Target: a TNFR-Cys domain-containing protein from Bacteroidota, with the sequence MKNFKIFLMVIALAATVATNYGCGDDEDVTTCSDGIQNGDETGVDCGGSSCAACPTCSDGVQNGDETGVDCGGSCTACPTCDDGIQNGDEEGVDCGGTNCPVCLVGLQGTKWQSSGDNVATLLAGPPFNVDSIYVEFEELTYHVEQFSGGVKIDLDGSYSQTESGTGNIWDITLMQSSPSALTAVGIYEISADGNILTYEVVQTEPDIGATPPTATDGFGSTNGGALSDWNVQTYEKVE

Starting binder: DKAFEEFLKKQREEMGDEFDKEEQDLMRDIFKIVKRLREQGYSEEEIEDFLDYLREELKKKRKKRKQ

Modelled complex:
């Protein structure tokens, strides 16, 4: 029994490398007084005759007039990581900086479902007979549940992504580890309302003789456009 | 390739002048995929089903263009 039949079922899906987003360094420091710490203070630069009681704005403890750990009161305002407003040292709305979760970009943290006419032509018919594909993306990894003729196939791997500089299209590389190792390369775009994922990839390792689509040439550009839209996957967002 | 030429002959018989160069180039690339399918152990029956399926998808595309 040859294990290579799984090979072509992943033309539309694939593997990753980590992307690093969300590094920022804003600081708001209020220093008050002469840099002296005494016995009842929990930090340097607070207390004294002209300053509020030390909320020690960097000691990891809520104290003084702080309304949160190391924020509020005489300190910079507490970032609110769930109010829909970018504040504090956040790098995006409700994410990033020292007090909020990492900002997720592109596919990170998203879940998608493809079925019916959304399944790429090359996958929907024999010999692959793909009925539906569910995929979830974590920060660095993905998990796929592909259903073909009522049989579930689980695909797992890692991925990397980069904005292409062409419109809202991203470049993506996928490195599948299970059920077998392969690499796929291509492009994707998430619609402006966030609800539709357009996706086109080809396996590049092991080499199957296909040329990946490019952001410059757009969707349908597998093999320089020779396959038309037959390699384009469409997904709908899953909550 | 002899199998590819037979496929082209069959397509011309069904579609005549409507089987243009762009669609012939599409099918030529599909035959490259077919070679990989064989290397991966797909049977000739599975490959014939694949090609029959794609032939029908080509017909659907042409109907939409005429509407």
């Amino acid at each position: 029994m040859k294990n290579f039949k799984i090979f072509l079922m992943v033309i539309a899906l694939a593997a990753t490398v980590a992307t690093n987003y969300g590094c920022g360094d804003d600081e708001d420091v209020t220093t008050c007084s002469d840099g002296i710490q005494n016995g009842d203070e929990t930090g340097v630069d607070c207390g004294g005759s002209s300053c509020a009681a030390c909320p020690t704005c960097s000691d990891g403890v809520q104290n003084g007039d702080e309304t949160g750990v190391d924020c509020g009161g005489s300190c910079t305002a507490c970032p609110t990581c769930d109010d829909g407003i970018q504040n504090g040292d956040e790098e995006g709305v409700d994410c990033g900086g020292t007090n909020c979760p990492v900002c997720l970009v592109g596919l990170q943290g998203t879940k998608w479902q493809s079925s019916g006419d959304n399944v790429a032509t090359l996958l929907a018919g024999p010999p692959f007979n793909v009925d539906s594909i569910y995929v979830e993306f974590e920060e660095l990894t993905y998990h796929v549940e592909q259903f073909s003729g009522g049989v579930k196939i689980d695909l797992d791997g890692s991925y990397s992504q980069t904005e292409s500089g062409t419109g809202n299209i991203w470049d993506i590389t996928l490195m599948q580890s299970s059920p077998s190792a392969l690499t796929a390369v291509g492009i994707y775009e998430i619609s402006a309302d966030g609800n539709i994922l357009t996706y086109e990839v080809v396996q590049t390792e092991p080499d199957i003789g296909a040329t990946p689509p490019t952001a410059t040439d757009g969707f349908g550009s597998t093999n320089g456009g020779a396959l038309s839209d037959w390699n384009v996957q469409t997904y709908e967002k899953v909550e | 390739d002899k199998a590819f030429e037979e496929f082209l002959k069959k397509q011309r018989e069904e579609m005549g002048d409507e089987f243009d160069k762009e669609e012939q180039d599409l099918m030529r690339d599909i035959f490259k995929i077919v070679k990989r399918l064989r290397e991966q152990g797909y049977s000739e029956e599975e490959i014939e089903d694949f090609l029959d399926y794609l032939r029908e998808e080509l017909k659907k595309k042409r109907k939409k263009r005429k509407q």

All structures and binding outcomes here are computed predictions, and none was tested by experiment.

## Mutant 1: M27L and Y42W

In predicted binding, M27L with Y42W was neither a gain nor a loss against the reference, the best design so far and at this point the starting binder. Leu27, in the binder's second helix, lost methionine's contact with target Trp230. In the following loop, Trp42 gave up tyrosine's hydrogen bond to the target Lys5 backbone, but kept Pro127 and reached Phe128. Binder Arg36 traded its hydrogen bond to target Ile208 for a salt bridge with Asp207. Gains and losses may have cancelled, and neither edit was kept.

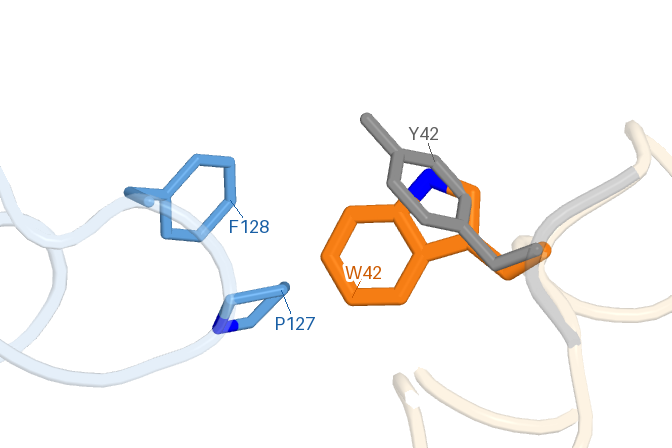
Y42W beside target Pro127 and Phe128, with the old binder laid onto the new pose, the old side chain gray, the new one orange and target residues blue. Only one of the repeated predictions is pictured each time, with dashes for its possible hydrogen bonds; only those that persist from model to model count as bonds in the text.

## Mutant 2: L37Q and E57F

The computed verdict on L37Q with E57F was a badly impaired binder. Leu37, in the second helix, had rested against target Phe128, whereas the more polar glutamine met Phe7 instead. In the third helix, Phe57 kept target Thr121 and added Trp230, but binder Lys61 lost its hydrogen bond to Ser228 and salt bridge with Asp229. The added aromatic contact apparently could not cover these losses.

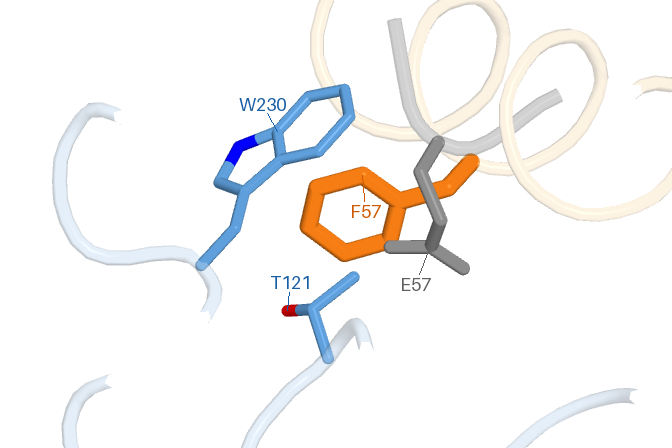
E57F with target Thr121 and Trp230.

## Mutant 3: Y53F and E57Y

Put simply, Y53F with E57Y was predicted to make the binder stick far less tightly. Phe53, in the third helix, still lay over target Thr121, Gly125 and Pro126, but without a hydroxyl it lost the hydrogen bond to the Thr121 backbone. Tyr57 gained target Trp230 and a hydrogen bond to Asp229, while binder Leu26, Met27 and Leu54 lost hydrophobic contacts. Either the missing hydroxyl or the bulk at 57 could have been responsible.

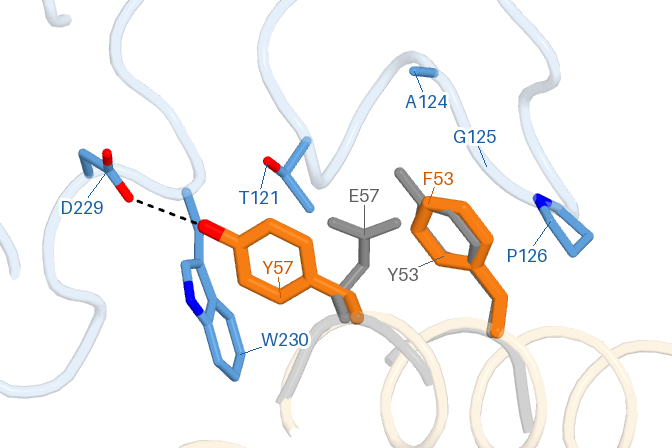
Y53F and E57Y among target Thr121, Gly125, Pro126, Asp229 and Trp230.

## Mutant 4: L37V and L54R

Versus the reference, the L37V and L54R mutant was probably much the weaker binder in the model. The shorter Val37 no longer reached target Phe128. Arg54, in the third helix, retained leucine's contacts with target Leu122 and Trp230 and hydrogen bonded to the Leu122 and Pro126 backbones. However, the binder moved, separating its Phe50 from Leu122 and its Tyr53 from Thr121. A long, charged side chain may have fitted this hydrophobic patch poorly.

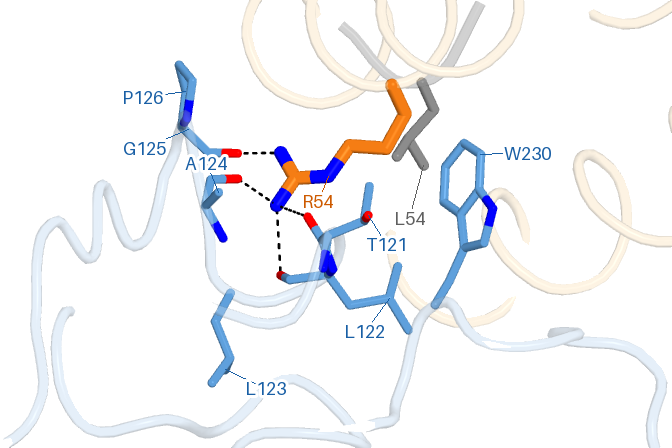
L54R near target Leu122, Pro126 and Trp230.

## Mutant 5: I30W and E57G

For predicted binding, I30W with E57G was a step backward from the reference. Ile30, in the second helix, had touched target Leu227 and Trp230, but the larger tryptophan made no lasting contact. Gly57 lost target Thr121 and only grazed Trp230. Binder Leu26 and Met27 also came away from Trp230, suggesting that the big ring disturbed the local fit.

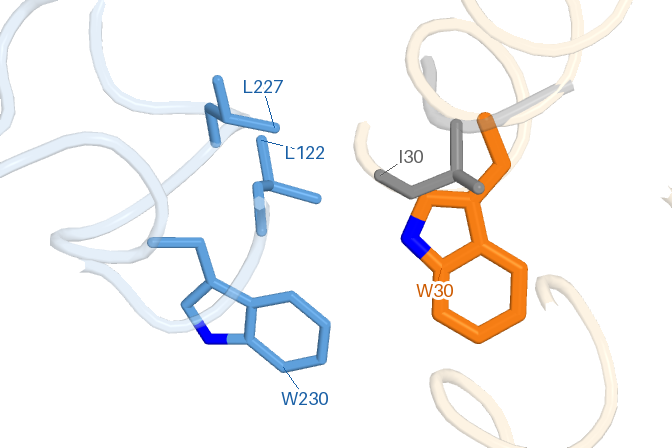
I30W with target Leu122, Leu227 and Trp230.

## Mutant 6: L37K and Y42N

L37K with Y42N came out of the modelling as an impaired binder. Lys37 kept target Phe128, reached Ile208 and hydrogen bonded to Gln203, while the small Asn42 lost tyrosine's hold on Lys5 and Pro127. The binder settled differently, and its Phe50 left target Leu122 and Pro127. The new polar contact seemed a poor trade for that hydrophobic packing.

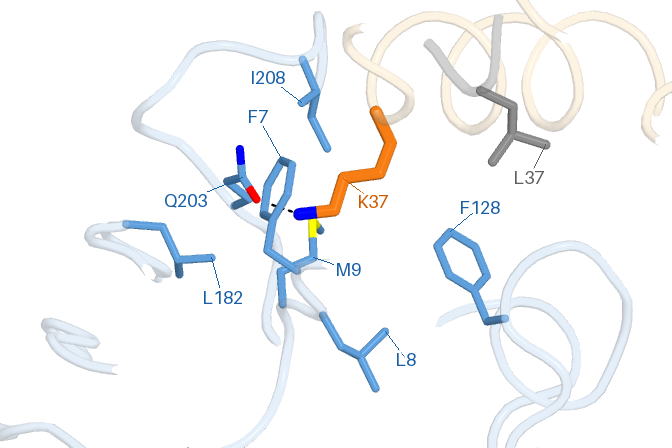
L37K near target Phe128, Gln203 and Ile208, with the old binder laid onto the new pose.

## Mutant 7: L37V and L54Y

In short, L37V with L54Y was expected to loosen the binder's grip. Val37 only brushed target Phe128. Tyr54 kept target Leu122 and Trp230, spread onto Thr121, Gly125 and Pro126, and hydrogen bonded to the Pro126 backbone. Yet the binder shifted, and its Met27, Asp29 and Arg36 lost contacts. Tyrosine was less damaging than arginine had been alongside the same L37V, perhaps because an uncharged ring suited the patch better.

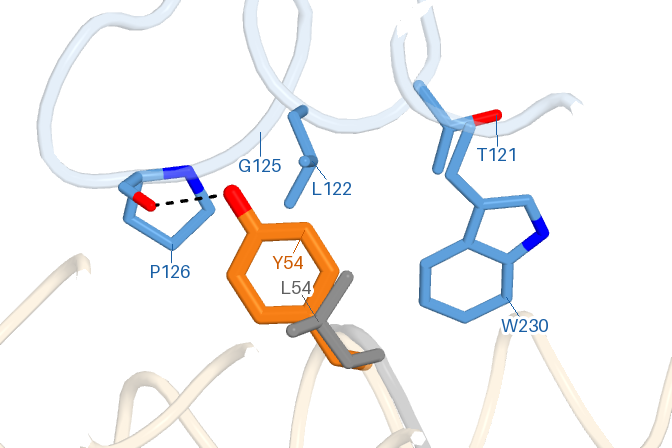
L54Y with target Thr121, Leu122, Gly125, Pro126 and Trp230.

## Mutant 8: G41R and Y53Q

Against the reference, G41R with Y53Q was probably a far weaker binder by prediction. In the binder's loop, Gly41 had skimmed target Lys5, and arginine found no stable partner. Gln53 preserved the hydrogen bond to the target Thr121 backbone but lost the ring's packing against that residue. The binder moved, and its Leu26 and Met27 left target Trp230. Together with Y53F, this hinted that position 53 needed both ring and hydroxyl, though neither edit was tested alone.

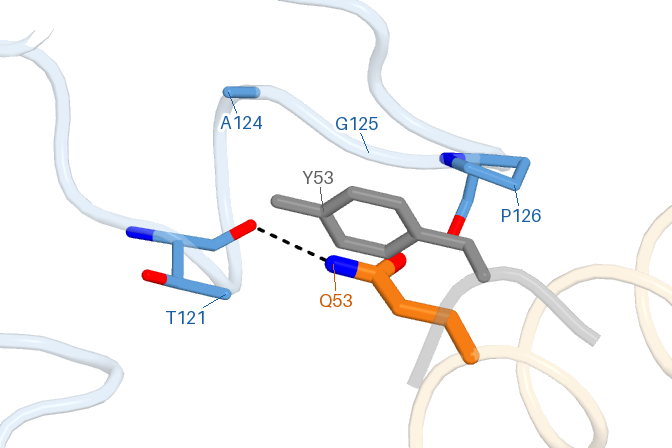
Y53Q with target Thr121, Ala124, Gly125 and Pro126.

## Mutant 9: L26M and R36N

In terms of predicted binding, L26M with R36N was an improvement over the reference. Met26, in the second helix, kept leucine's contacts with target Leu227 and Trp230 and added Ala226, plausibly because its flexible chain could follow the surface. Asn36 maintained the hydrogen bond to the target Ile208 backbone with a much shorter side chain, though without arginine's packing. Binder Met27 and Ile30 left target Trp230, and Leu54 left Leu122, at no net cost. The credit could not be divided, and both edits entered the new reference.

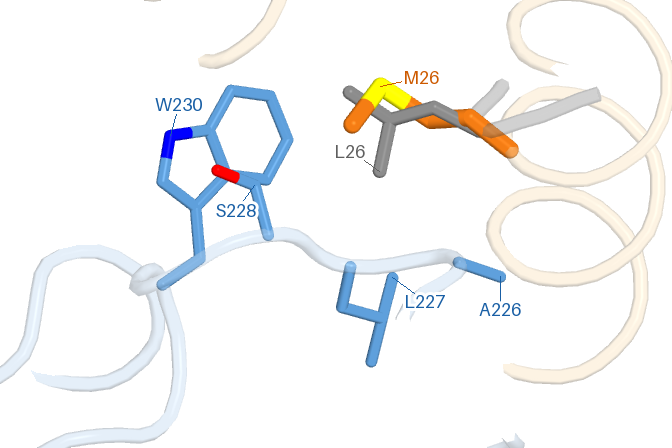
L26M with target Ala226, Leu227, Ser228 and Trp230.

## Mutant 10: G41D and E57Q

The computed verdict on G41D with E57Q was an equivalent binder. Asp41 lost glycine's faint contact with target Lys5, and Gln57 lay against target Thr121 and Trp230 just as glutamate did in the reference. The negative charge at 57 therefore seemed dispensable. The reference was unchanged.

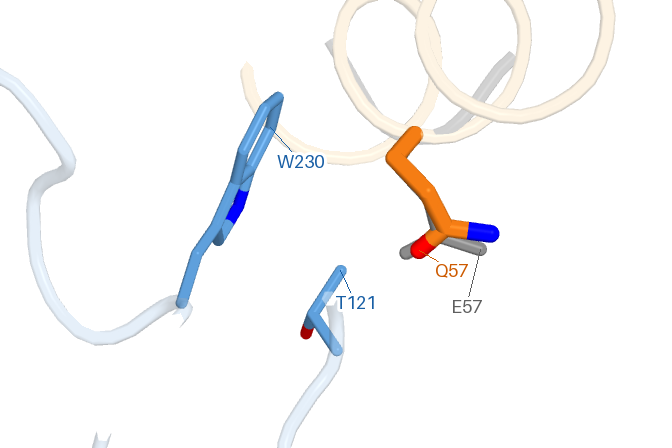
E57Q with target Thr121 and Trp230.

## Mutant 11: D25Y and Y53P

Put simply, D25Y with Y53P was predicted to make the binder stick far less well. The complex could not be modelled reliably, so the new contacts were unknown. Binder Asp25 had been marginal, just reaching target Ala226, whereas Tyr53 had engaged Thr121, Gly125 and Pro126. Proline removed both ring and hydroxyl and tends to break helices, making it the likelier cause.

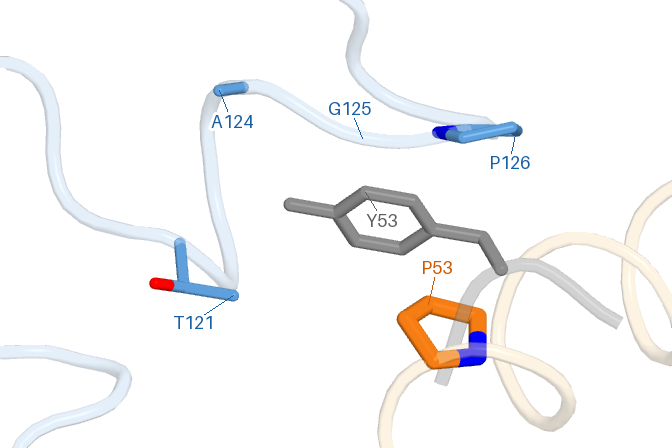
Y53P with target Thr121, Ala124, Gly125 and Pro126.

## Mutant 12: G41A and F50T

Versus the reference, the G41A and F50T mutant was probably much weaker in modelled binding. Ala41 stayed clear of the target. Phe50, in the third helix, had spanned target Leu122, Pro126 and Pro127, but threonine retained only Pro126, hydrogen bonding to its backbone. The binder repositioned, bringing its Ile30 onto target Leu122 as Ile33 came off. A small polar residue apparently could not replace the ring.

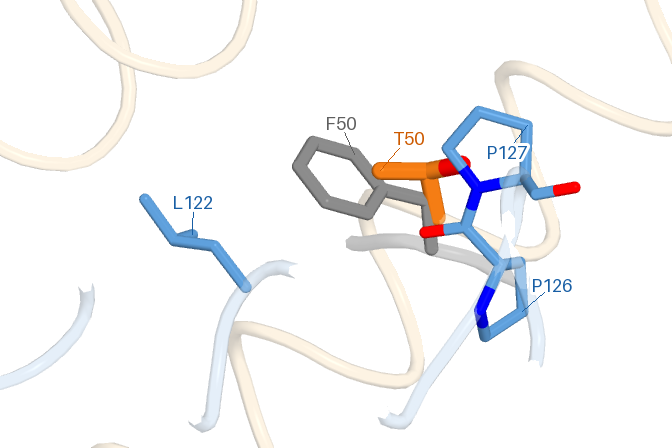
F50T with target Leu122, Pro126 and Pro127.

## Mutant 13: M26P and D29S

For predicted binding, M26P with D29S was neither a gain nor a loss. Pro26 lost target Leu227 and Trp230 and only skimmed Ala226. Ser29, about a helical turn along, kept aspartate's hydrogen bond to target Asn223 and its contact with Leu227, while giving up Ala226. Binder Tyr42 gained target Phe128, and Lys61 gained Trp230. Something may have offset the loss of methionine, but neither edit was carried forward from this mutant.

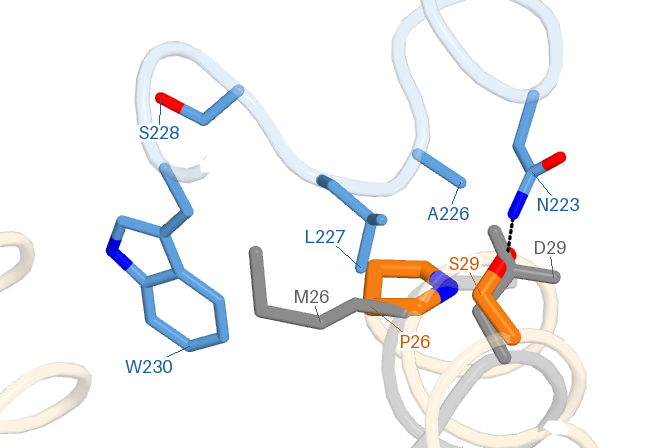
D29S and M26P near target Asn223, Ala226, Leu227 and Trp230.

## Mutant 14: D29S and K35Q

D29S with K35Q came out of the modelling as a greatly improved binder. Ser29 again held target Asn223 and Leu227, with less bulk than aspartate and no charge. Position 35, also in the second helix, had no lasting target contact as lysine or glutamine. The binder moved, restoring its Leu54 to target Leu122 while Leu37 left Pro127.

Serine may have allowed a better fit, a benefit that M26P could have masked in the previous mutant. Still, the contacts did not explain so large a gain, and K35Q might have helped indirectly. Both edits joined the reference.

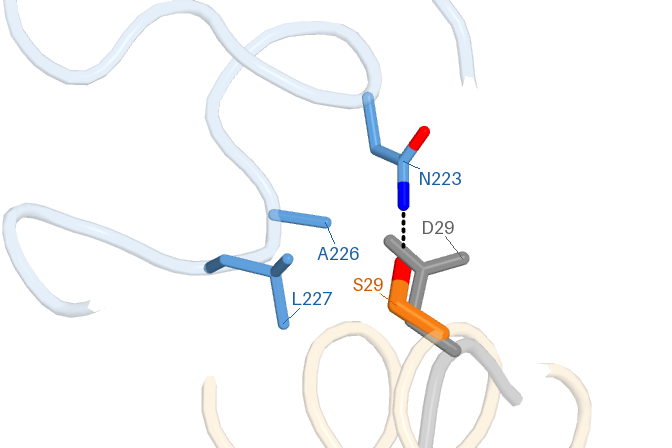
D29S with target Asn223, Ala226 and Leu227.

## Mutant 15: E57G and L58V

In short, E57G with L58V was expected to leave the binder sticking about as before. Both smaller residues drew back from target Trp230, and Gly57 also lost Thr121, while binder Tyr53 gained a hydrogen bond to the target Gly125 backbone. This stretch of the third helix seemed to tolerate trimming, which pointed toward I30W as the problem in mutant 5. The reference stood.

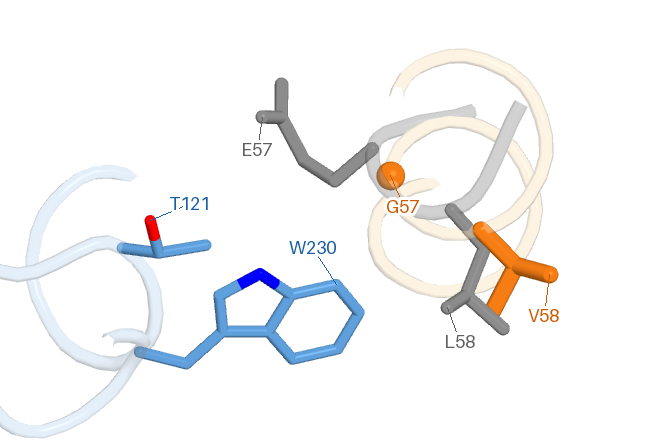
E57G and L58V with target Thr121 and Trp230.

## Mutant 16: F50W and L54F

Against the reference, F50W with L54F was probably a far weaker binder by prediction. Trp50 kept target Pro126 and Pro127 but exchanged Leu122 for Phe128. Phe54 added target Thr121 to leucine's contacts. Across the interface, binder Ile33 lost target Leu122, and Asn36 lost its hydrogen bond to Ile208. Enlarging both residues may have crowded the site and displaced the second helix.

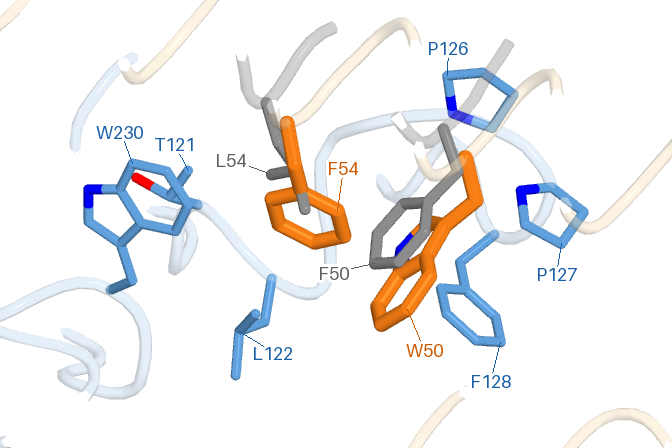
F50W and L54F among target Thr121, Leu122, Pro126, Pro127, Phe128 and Trp230.

## Mutant 17: M26N and K32Y

In predicted binding, M26N with K32Y was a large step backward from the reference. The short, polar Asn26 retained target Ala226 but lost Leu227 and Trp230. Binder position 32 only grazed target Gly209 with either side chain. The lost hydrophobic contacts were the likelier cause, although proline had shed them too in mutant 13, where the accompanying D29S may have compensated.

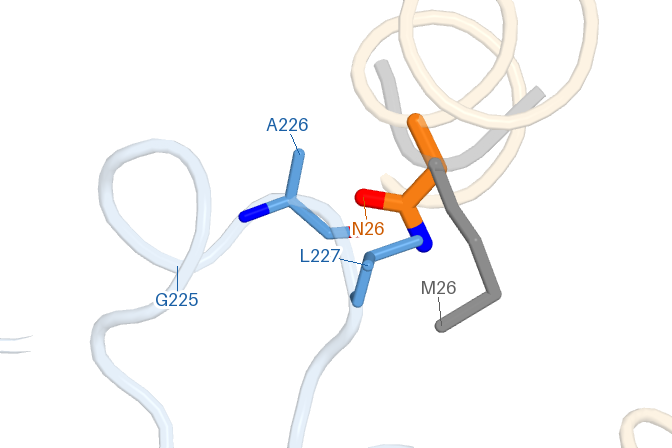
M26N near target Gly225, Ala226 and Leu227, with the old binder laid onto the new pose.

## What the predictions favored

The best design was mutant 14, carrying L26M, D29S, K35Q and R36N. Its interface was modelled with confidence, and its predicted binding was far better than that of the starting binder.

Final binder: DKAFEEFLKKQREEMGDEFDKEEQDMMRSIFKIVQNLREQGYSEEEIEDFLDYLREELKKKRKKRKQ

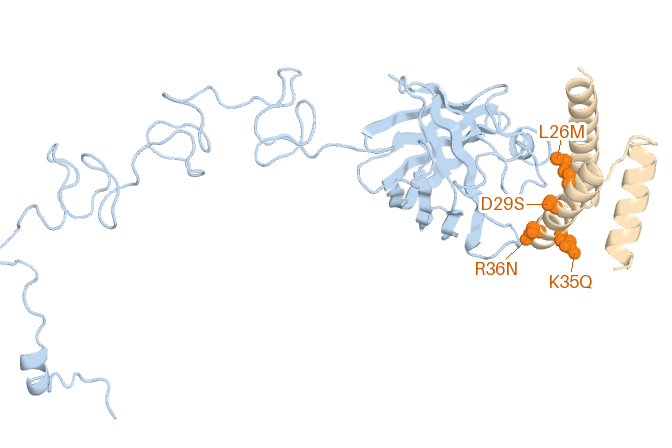
The final complex, with the target pale blue, the binder pale orange and side chains that differ from the start as orange spheres.

Edits always came in pairs, so preferences at single positions remained inferences. The predictions favored hydrophobic side chains fitted to target Leu122, Pro126, Pro127, Phe128, Leu227 and Trp230. On the binder's third helix, that meant phenylalanine at 50, leucine at 54, and tyrosine at 53 with its hydrogen bond to the target Thr121 backbone. On the second helix, it meant flexible methionine at 26, with isoleucine at 33 and leucine at 37. Short, neutral polar residues suited the edges, where binder Ser29 hydrogen bonded to target Asn223 and binder Asn36 to the Ile208 backbone. Binder positions 41, 57 and 58 tolerated some change.

The predictions argued against replacing binder Phe50 or Tyr53, enlarging 30 or 54, shortening 37, or making 26 or 37 polar. Both mutants with an aromatic residue at 57 also fared badly. Added contacts at one position repeatedly came with losses elsewhere, so the models favored side chains that let both helices rest on the target together.